Designing a minibinder against VanB

The site on VanB, the vanillate O-demethylase oxidoreductase of Lysobacter lacus, posed a mixed chemical problem. A binder had to accommodate an exposed strand, a helical surface with charges of both signs, and loops where polar and nonpolar side chains lay close together. All structures and binding outcomes described here were computed, and none was measured.

Target sequence, possibly a single domain of the protein: MQATTDAIERSIVINAPRERVWRALTDTTEFGTWFGAKLQGQSFTAGQRVRGPITSCGHEHIDFDVVVERIEPQTVLAYRWHPYPVDPSVDYSAETPTLVTFTLSEAPDGATRVTVVESGFEQVPPARRLEAFRMNDRGWAAQLDCLARHVEHA

Starting binder: RRRVVVEERRSDPERLEDFLYWFFPYFKYYVEYLLRRGEITVEEAFSMFLEFLEEARRYLEASR

Structure prediction before any mutation:
Amino acid sequence: MQATTDAIERSIVINAPRERVWRALTDTTEFGTWFGAKLQGQSFTAGQRVRGPITSCGHEHIDFDVVVERIEPQTVLAYRWHPYPVDPSVDYSAETPTLVTFTLSEAPDGATRVTVVESGFEQVPPARRLEAFRMNDRGWAAQLDCLARHVEHA
Amino acid sequence: RRRVVVEERRSDPERLEDFLYWFFPYFKYYVEYLLRRGEITVEEAFSMFLEFLEEARRYLEASR
Repeated sequence: MQATTDAIERSIVINAPRERVWRALTDTTEFGTWFGAKLQGQSFTAGQRVRGPITSCGHEHIDFDVVVERIEPQTVLAYRWHPYPVDPSVDYSAETPTLVTFTLSEAPDGATRVTVVESGFEQVPPARRLEAFRMNDRGWAAQLDCLARHVEHA
Repeated sequence: RRRVVVEERRSDPERLEDFLYWFFPYFKYYVEYLLRRGEITVEEAFSMFLEFLEEARRYLEASR
């Protein structure tokens, strides 16, 4: 029952201290800068909804829209959302959300490893499950690169 | 236990591929949606494609 599409797992090593990487993940203005959403003035706090319009072209009809599940300082940020809400004619809010979990760990030479796991795809409707998994899997690879560039940009 | 994929920094061609892979489907669905509803003309759809191409350029430049 634990299919290969049950969870996405991607990681990147960022040449910065854990505290700096944590700020990029949890300051909603910074998060919105690298991720591409207008989130300023909000807070990633357990149980809170954080949402704002996606700023990338072609996404004007959708929001970044999450409910924070867990936050452990400098270690874990986890939230729930609906993956790949690509079709503007579809209301995804009735689906069971997936869980996105960012985890920080140490890497050599004072660097920080960021691992993102997205889980719960088995509860996405079968008709779109595989596509949502594949799109978000590629998307997290790209977004981790964006996060790293954001943090490391002088 | 699954192996964790550790991403390397992505080259400009790879970043362009990422932009197209990640963003184009949303753009495509949105343009199709607007056309089906009669909310845009074909000429307006072409203008949106031009904006999408400019966004791809900005994506590459902003990440540098």

The 64-residue binder began with an extended segment lying along the target's strand, followed by two helices. Each round made replacements in the best design so far, initially the starting binder, and was judged against that design.

Round 1 changed Arg2 to Tyr and Tyr26 to Gln, and the variant scored far below the start, with no reliable binding position. Arg2 had only grazed the target, whereas Tyr26 had rested against target His59, Ile62, Tyr84, Pro85 and Val86. Losing a broad ring that spanned both loops was the likelier cause, since glutamine offers much less nonpolar surface.

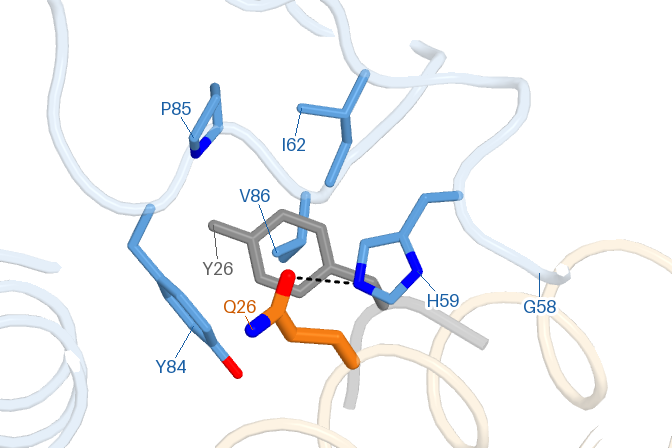
Tyr26 to Gln near target His59, Ile62, Tyr84, Pro85 and Val86, with the old side chain gray, the new one orange and target residues blue. Only one of the repeated predictions is pictured each time, with dashes for its possible hydrogen bonds; a bond that most other predictions lack is treated as absent in the text.

In round 2, Arg10 to Tyr and Arg15 to Tyr gave what was expected to be a weaker binder. The arginines had sat near like charges, target Arg138 and Arg149, but Arg10 had also made backbone-mediated hydrogen bonds with target Asp145 and Arg149. Neither tyrosine held a contact, the binder shifted, and its pairing with target Ser11 was disrupted. Any relief from repulsion apparently failed to cover these losses.

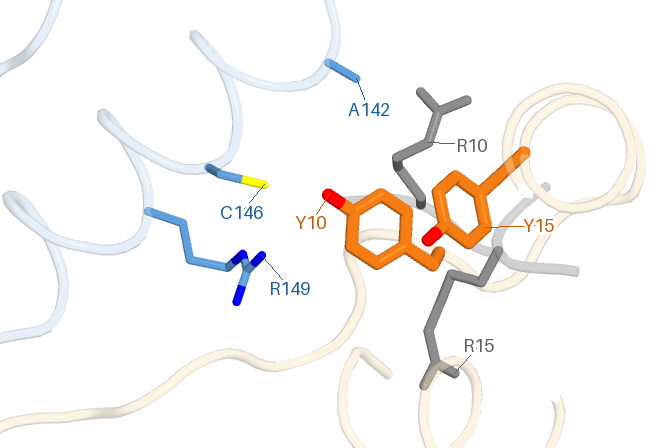
Arg10 to Tyr and Arg15 to Tyr near target Ala142, Cys146 and Arg149, with the old binder laid onto the new pose.

Round 3 paired Arg9 to Ile with Phe27 to His and scored far below the start. The model could no longer place the binder confidently. Arg9 had formed a salt bridge with target Glu152 and a hydrogen bond to the backbone of target Val13, and an isoleucine side chain can do neither. Phe27's contact with target Gly58 may also have mattered.

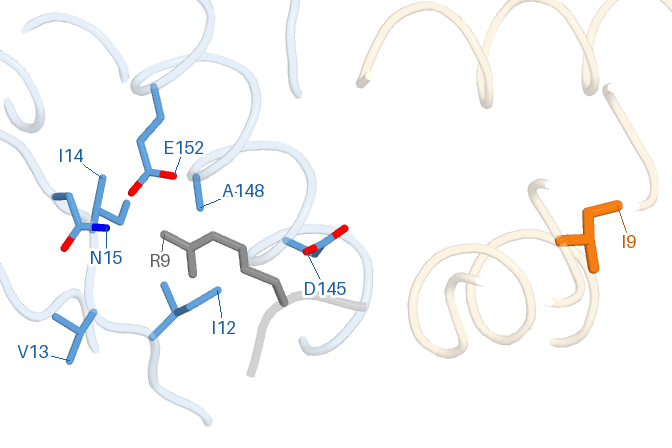
Arg9 to Ile near target Val13, Ala148 and Glu152, with the variant laid onto the earlier pose.

Arg9 to Tyr and Phe52 to Leu, in round 4, were expected to make a much weaker binder. Again no convincing complex emerged. Phe52 had scarcely reached target Cys57, so suspicion fell on position 9: tyrosine can donate a hydrogen bond but has no positive charge to offer target Glu152.

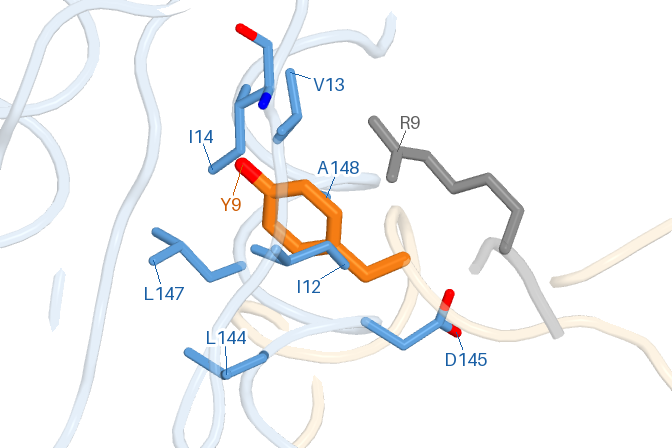
Arg9 to Tyr near target Val13, Asp145 and Ala148, with the variant laid onto the earlier pose.

Round 5 reversed two charges, Asp18 to Arg and Glu55 to Arg, and scored far below the start. Asp18 had formed a salt bridge with target Arg138, and Glu55 had leaned on target Cys57. The variant found no dependable position, plausibly because an attraction to Arg138 had become a repulsion.

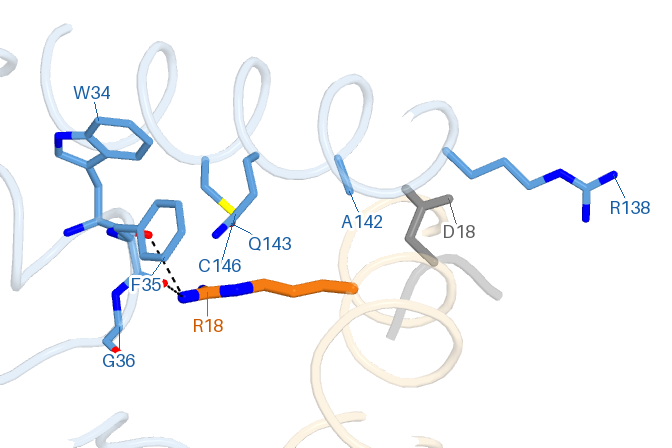
Asp18 to Arg near target Arg138, Ala142 and Gln143.

With Glu7 to Asn and Phe23 to Tyr, round 6 scored below the start. Glu7 had made a salt bridge with target Arg10 and paired its backbone with target Ser11, while neutral Asn7 held no lasting contact. The binder sat differently, with the ring at position 23 moving from target Ser56 and His59 to Thr55. Either replacement could have driven the move.

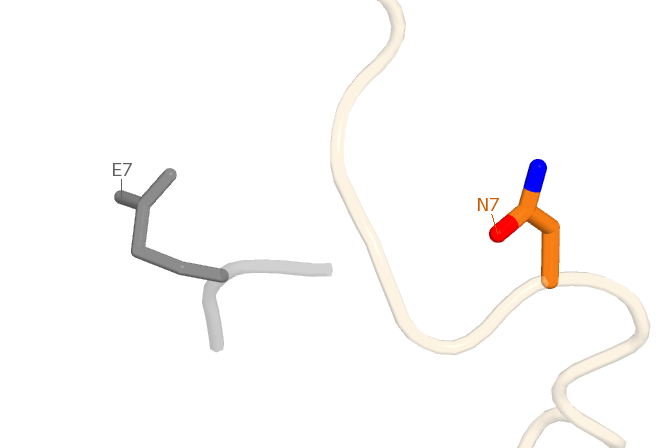
Glu7 to Asn, with the old binder laid onto the new pose and no target residue close enough to draw.

Round 7 introduced Phe52 to Ile and Ser63 to Val, and the result was expected to be a weaker binder. Position 52 still only brushed target Cys57, but Val63 lost the backbone-mediated hydrogen bond that serine had made with target Arg149. Binder Val4 and Glu7 also lost some packing, a distant effect that the local contacts did not explain.

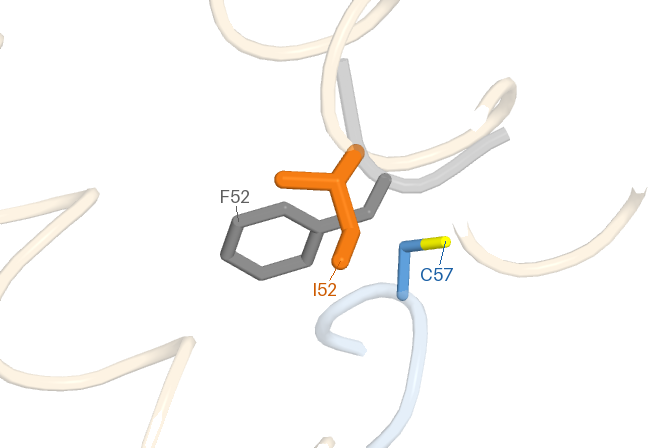
Phe52 to Ile beside target Cys57.

Val5 to Thr and Tyr33 to Met left round 8 level with the start, and neither was kept. Thr5 gave up packing against target Arg10 but preserved the backbone hydrogen bonds to target Ser11, which need no particular side chain. Met33 still touched target Pro88, though no longer Ser89. These peripheral losses seemed tolerable.

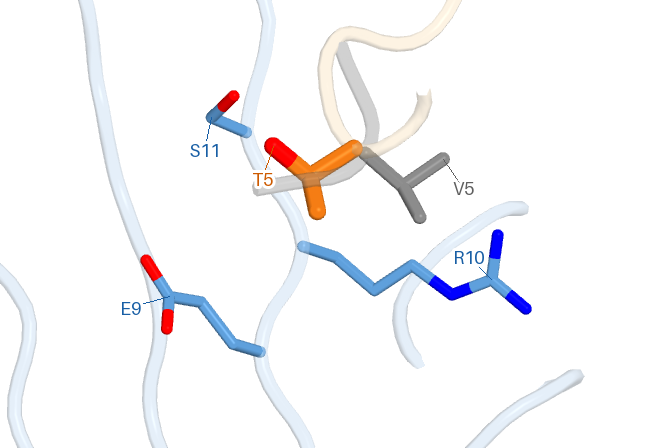
Val5 to Thr beside target Glu9, Arg10 and Ser11.

Round 9, with Tyr21 to Trp and Pro25 to Thr, scored far below the start. Trp21 still lay against target Met135 and Arg138, and Thr25 against target Tyr84 and Met135, so the immediate partners did not account for the drop. Binder Trp22 and Phe23 lost contact with target Asn136 and Ser56, respectively, hinting that a larger ring or the removal of proline had altered how the helix sat.

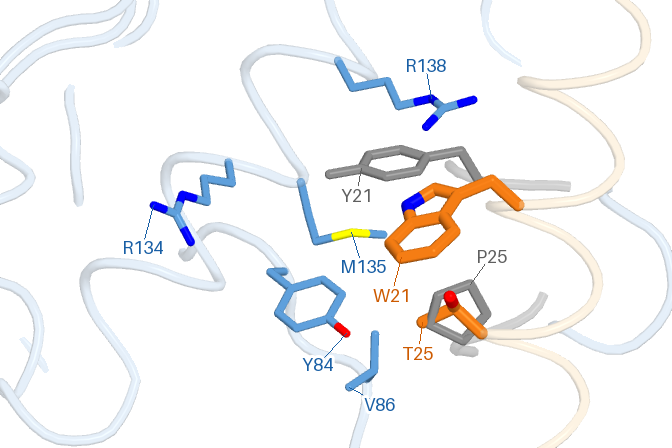
Tyr21 to Trp and Pro25 to Thr near target Tyr84, Met135 and Arg138.

In round 10, Val6 to Thr and Glu7 to Asp scored about the same as the start, which remained the best design so far. Valine had only skimmed the strand, whereas the threonine hydrogen-bonded to target Ser11 and Arg113. Asp7 kept the salt bridge with target Arg10 and the backbone pairing, but stopped packing against target Ser11 and Ile12. A gain and a loss may have cancelled.

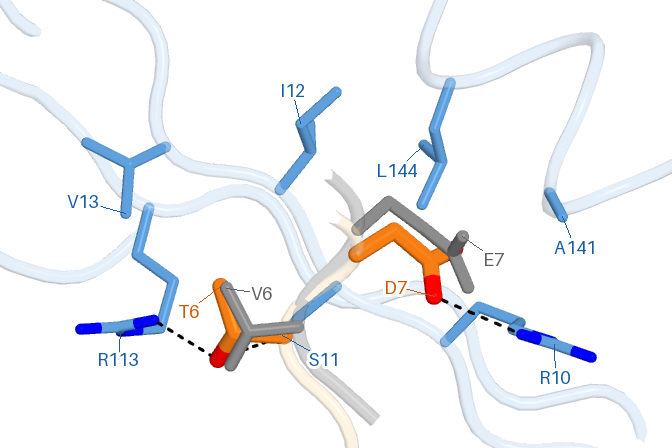
Glu7 to Asp and Val6 to Thr near target Arg10, Ser11, Ile12 and Arg113.

Round 11 combined Trp22 to Val with Tyr29 to Arg and scored above the start. Trp22 had covered target Met135, Asn136 and Gly139, while the smaller valine settled against target Arg138. Arg29 retained tyrosine's contact with target Val86 and turned the contact with target Asp87 into a salt bridge. Binder Phe27 also reached target Cys57. The new charge pair and an easier fit could both have helped, and this became the best design so far.

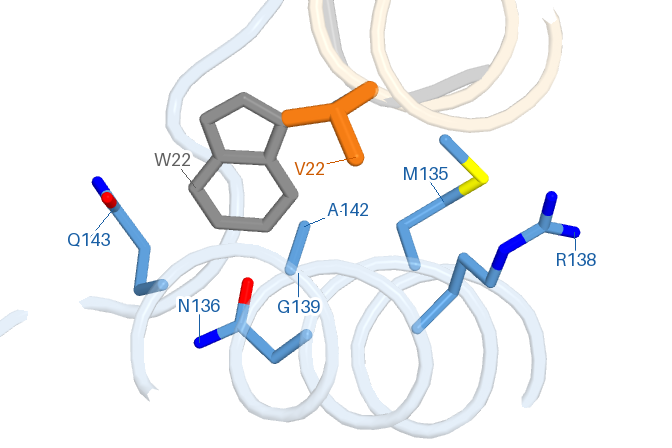
Trp22 to Val near target Met135, Asn136, Arg138 and Gly139.

Arg9 to Trp and Glu55 to Phe, in round 12, were expected to yield a much weaker binder than the round 11 design. No credible placement was found. As with isoleucine and tyrosine, position 9 could no longer form its salt bridge with target Glu152. Glu55 had by now been hydrogen-bonded to the backbone of target Cys57, which a phenyl ring could not reproduce either.

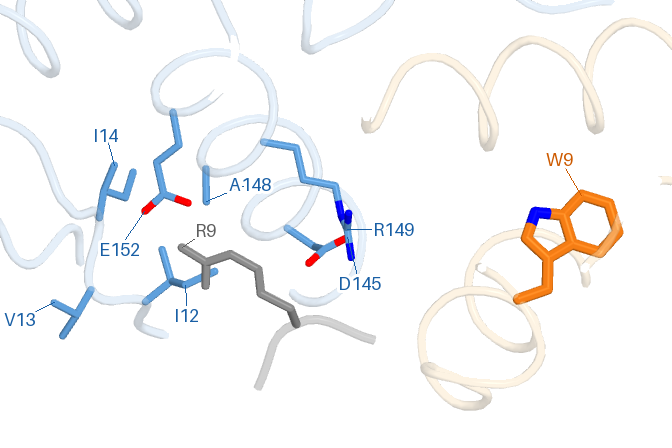
Arg9 to Trp near target Val13, Ala148 and Glu152, with the variant laid onto the earlier pose.

Round 13 made Val4 to Trp and Asp18 to Pro, and scored far below the best design so far. The binder's position became uncertain. Val4 had held no persistent contact in that design, while Asp18 had paired with target Arg138 and touched target Ala142. Proline, like arginine earlier, removed the acid, and it may also have distorted the helix.

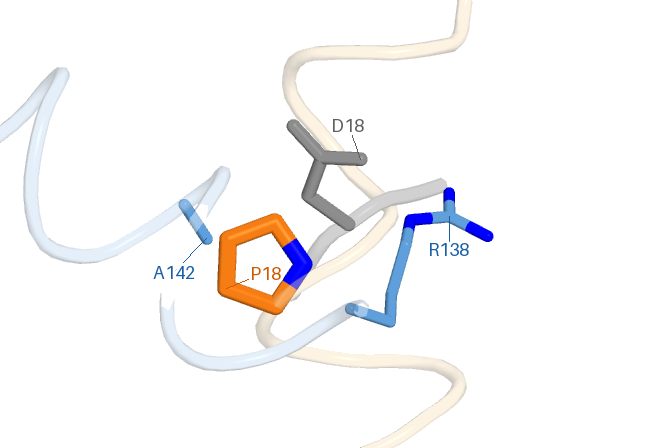
Asp18 to Pro near target Arg138 and Ala142, with the variant laid onto the earlier pose.

The replacements of round 14, Arg10 to Ile and Arg29 to Ser, scored below the best design so far. Ser29 hydrogen-bonded to the backbone of target Val86 but could not maintain the salt bridge with target Asp87. Ile10 rested on target Asp145 without the earlier hydrogen bond to target Arg149, and binder Glu7 lost its salt bridge with target Arg10. The broken charge pairs probably outweighed the new contacts.

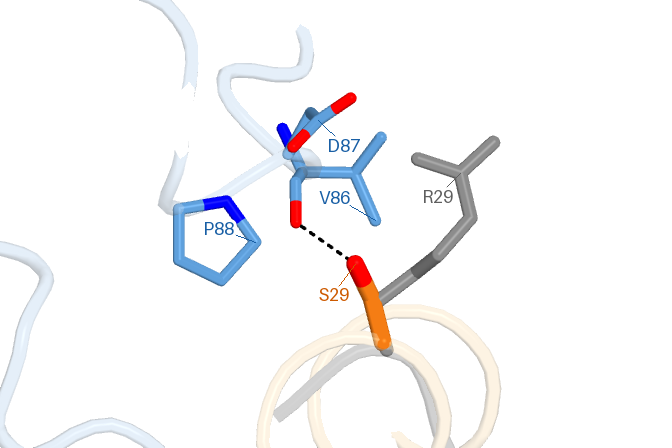
Arg29 to Ser beside target Val86, Asp87 and Pro88.

Round 15 changed Val6 to Phe and Glu7 to Phe, and was expected to produce a weaker binder. Phe6 extended valine's packing on target Val13 to Ser11, but Phe7 lost hold of target Arg10 and Ile12. Together with the asparagine and aspartate variants, this suggested that position 7 needed a negative charge.

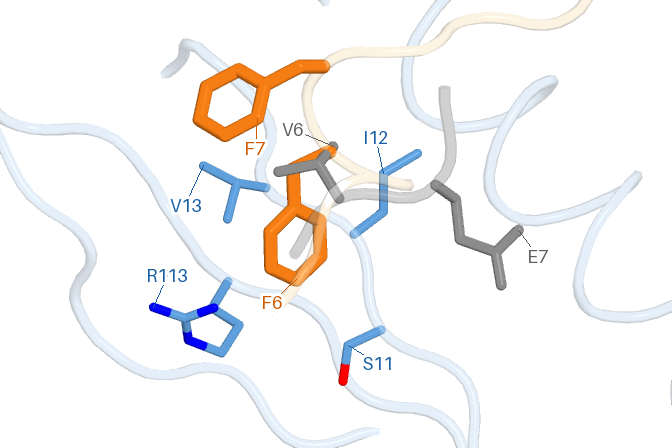
Glu7 to Phe and Val6 to Phe near target Ser11, Ile12, Val13 and Arg113, with the old binder laid onto the new pose.

Round 16 joined Val6 to Thr with Tyr33 to Trp and scored above the best design so far, taking its place. Thr6 exchanged packing on target Val13 for a hydrogen bond to target Ser11, this time with Glu7 intact. Trp33 lay against target Pro88, a good partner for a broad ring, but left Ser89. Along the helix, binder Phe19 gained target Ser56, Phe23 took over target Cys57 from Phe27, and Tyr26 gained a backbone-mediated hydrogen bond with target His61, while Phe23 and Tyr26 left target His59. Neither replacement could be credited alone.

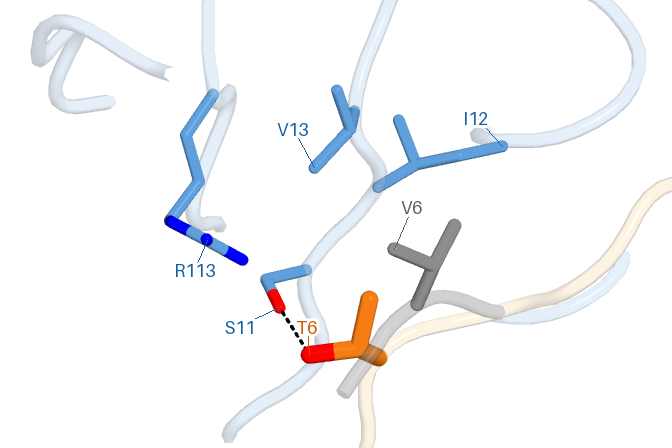
Val6 to Thr near target Ser11, Ile12, Val13 and Arg113.

In round 17, Arg1 to Tyr and Glu17 to Leu scored on a par with the round 16 design and were not kept. Position 1 had no lasting contact before or after, and position 17 remained at the fringe of target Arg138. Binder Val5 added a hydrogen bond with target Ser11, to no evident benefit.

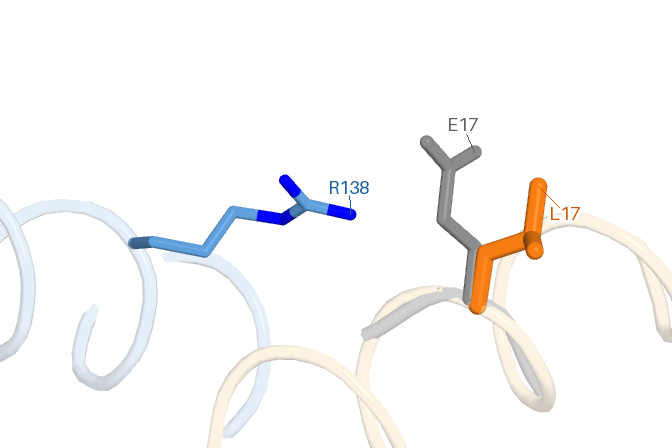
Glu17 to Leu near target Arg138.

The round 16 design was the best overall, carrying Val6 to Thr, Trp22 to Val, Tyr29 to Arg and Tyr33 to Trp. It scored far above the start, with a confidently predicted interface.

Final binder: RRRVVTEERRSDPERLEDFLYVFFPYFKRYVEWLLRRGEITVEEAFSMFLEFLEEARRYLEASR

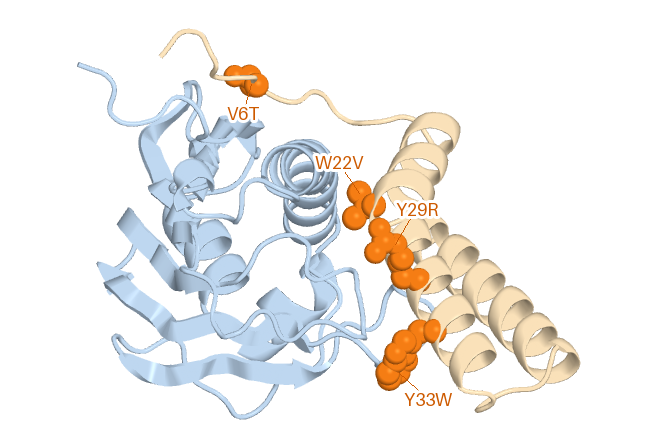
The whole final complex, with the target pale blue, the binder pale orange and side chains that differ from the start as orange spheres.

Replacements always came in pairs, so the lessons for individual positions were inferences. The predictions favored matching the target's charges: an acid at binder position 7 for target Arg10, arginine at 9 for target Glu152 and the Val13 backbone, aspartate at 18 for target Arg138, and arginine at 29 for target Asp87. They also favored backbone pairing of binder residues 5 and 7 with target Ser11, with a small hydroxyl side chain between them.

On the first helix, the preferred pattern kept Tyr26 across the two target loops and Tyr21 and Pro25 as they were, with compact valine at 22 and a large ring at 33 against target Pro88. The predictions argued against neutralizing or reversing the paired charges, and against swapping binder Arg10 or Arg15 for uncharged bulk merely because like charges lay nearby. Variants that replaced binder Glu55 or Ser63 also fared poorly, while binder positions 1 and 17 appeared free to vary.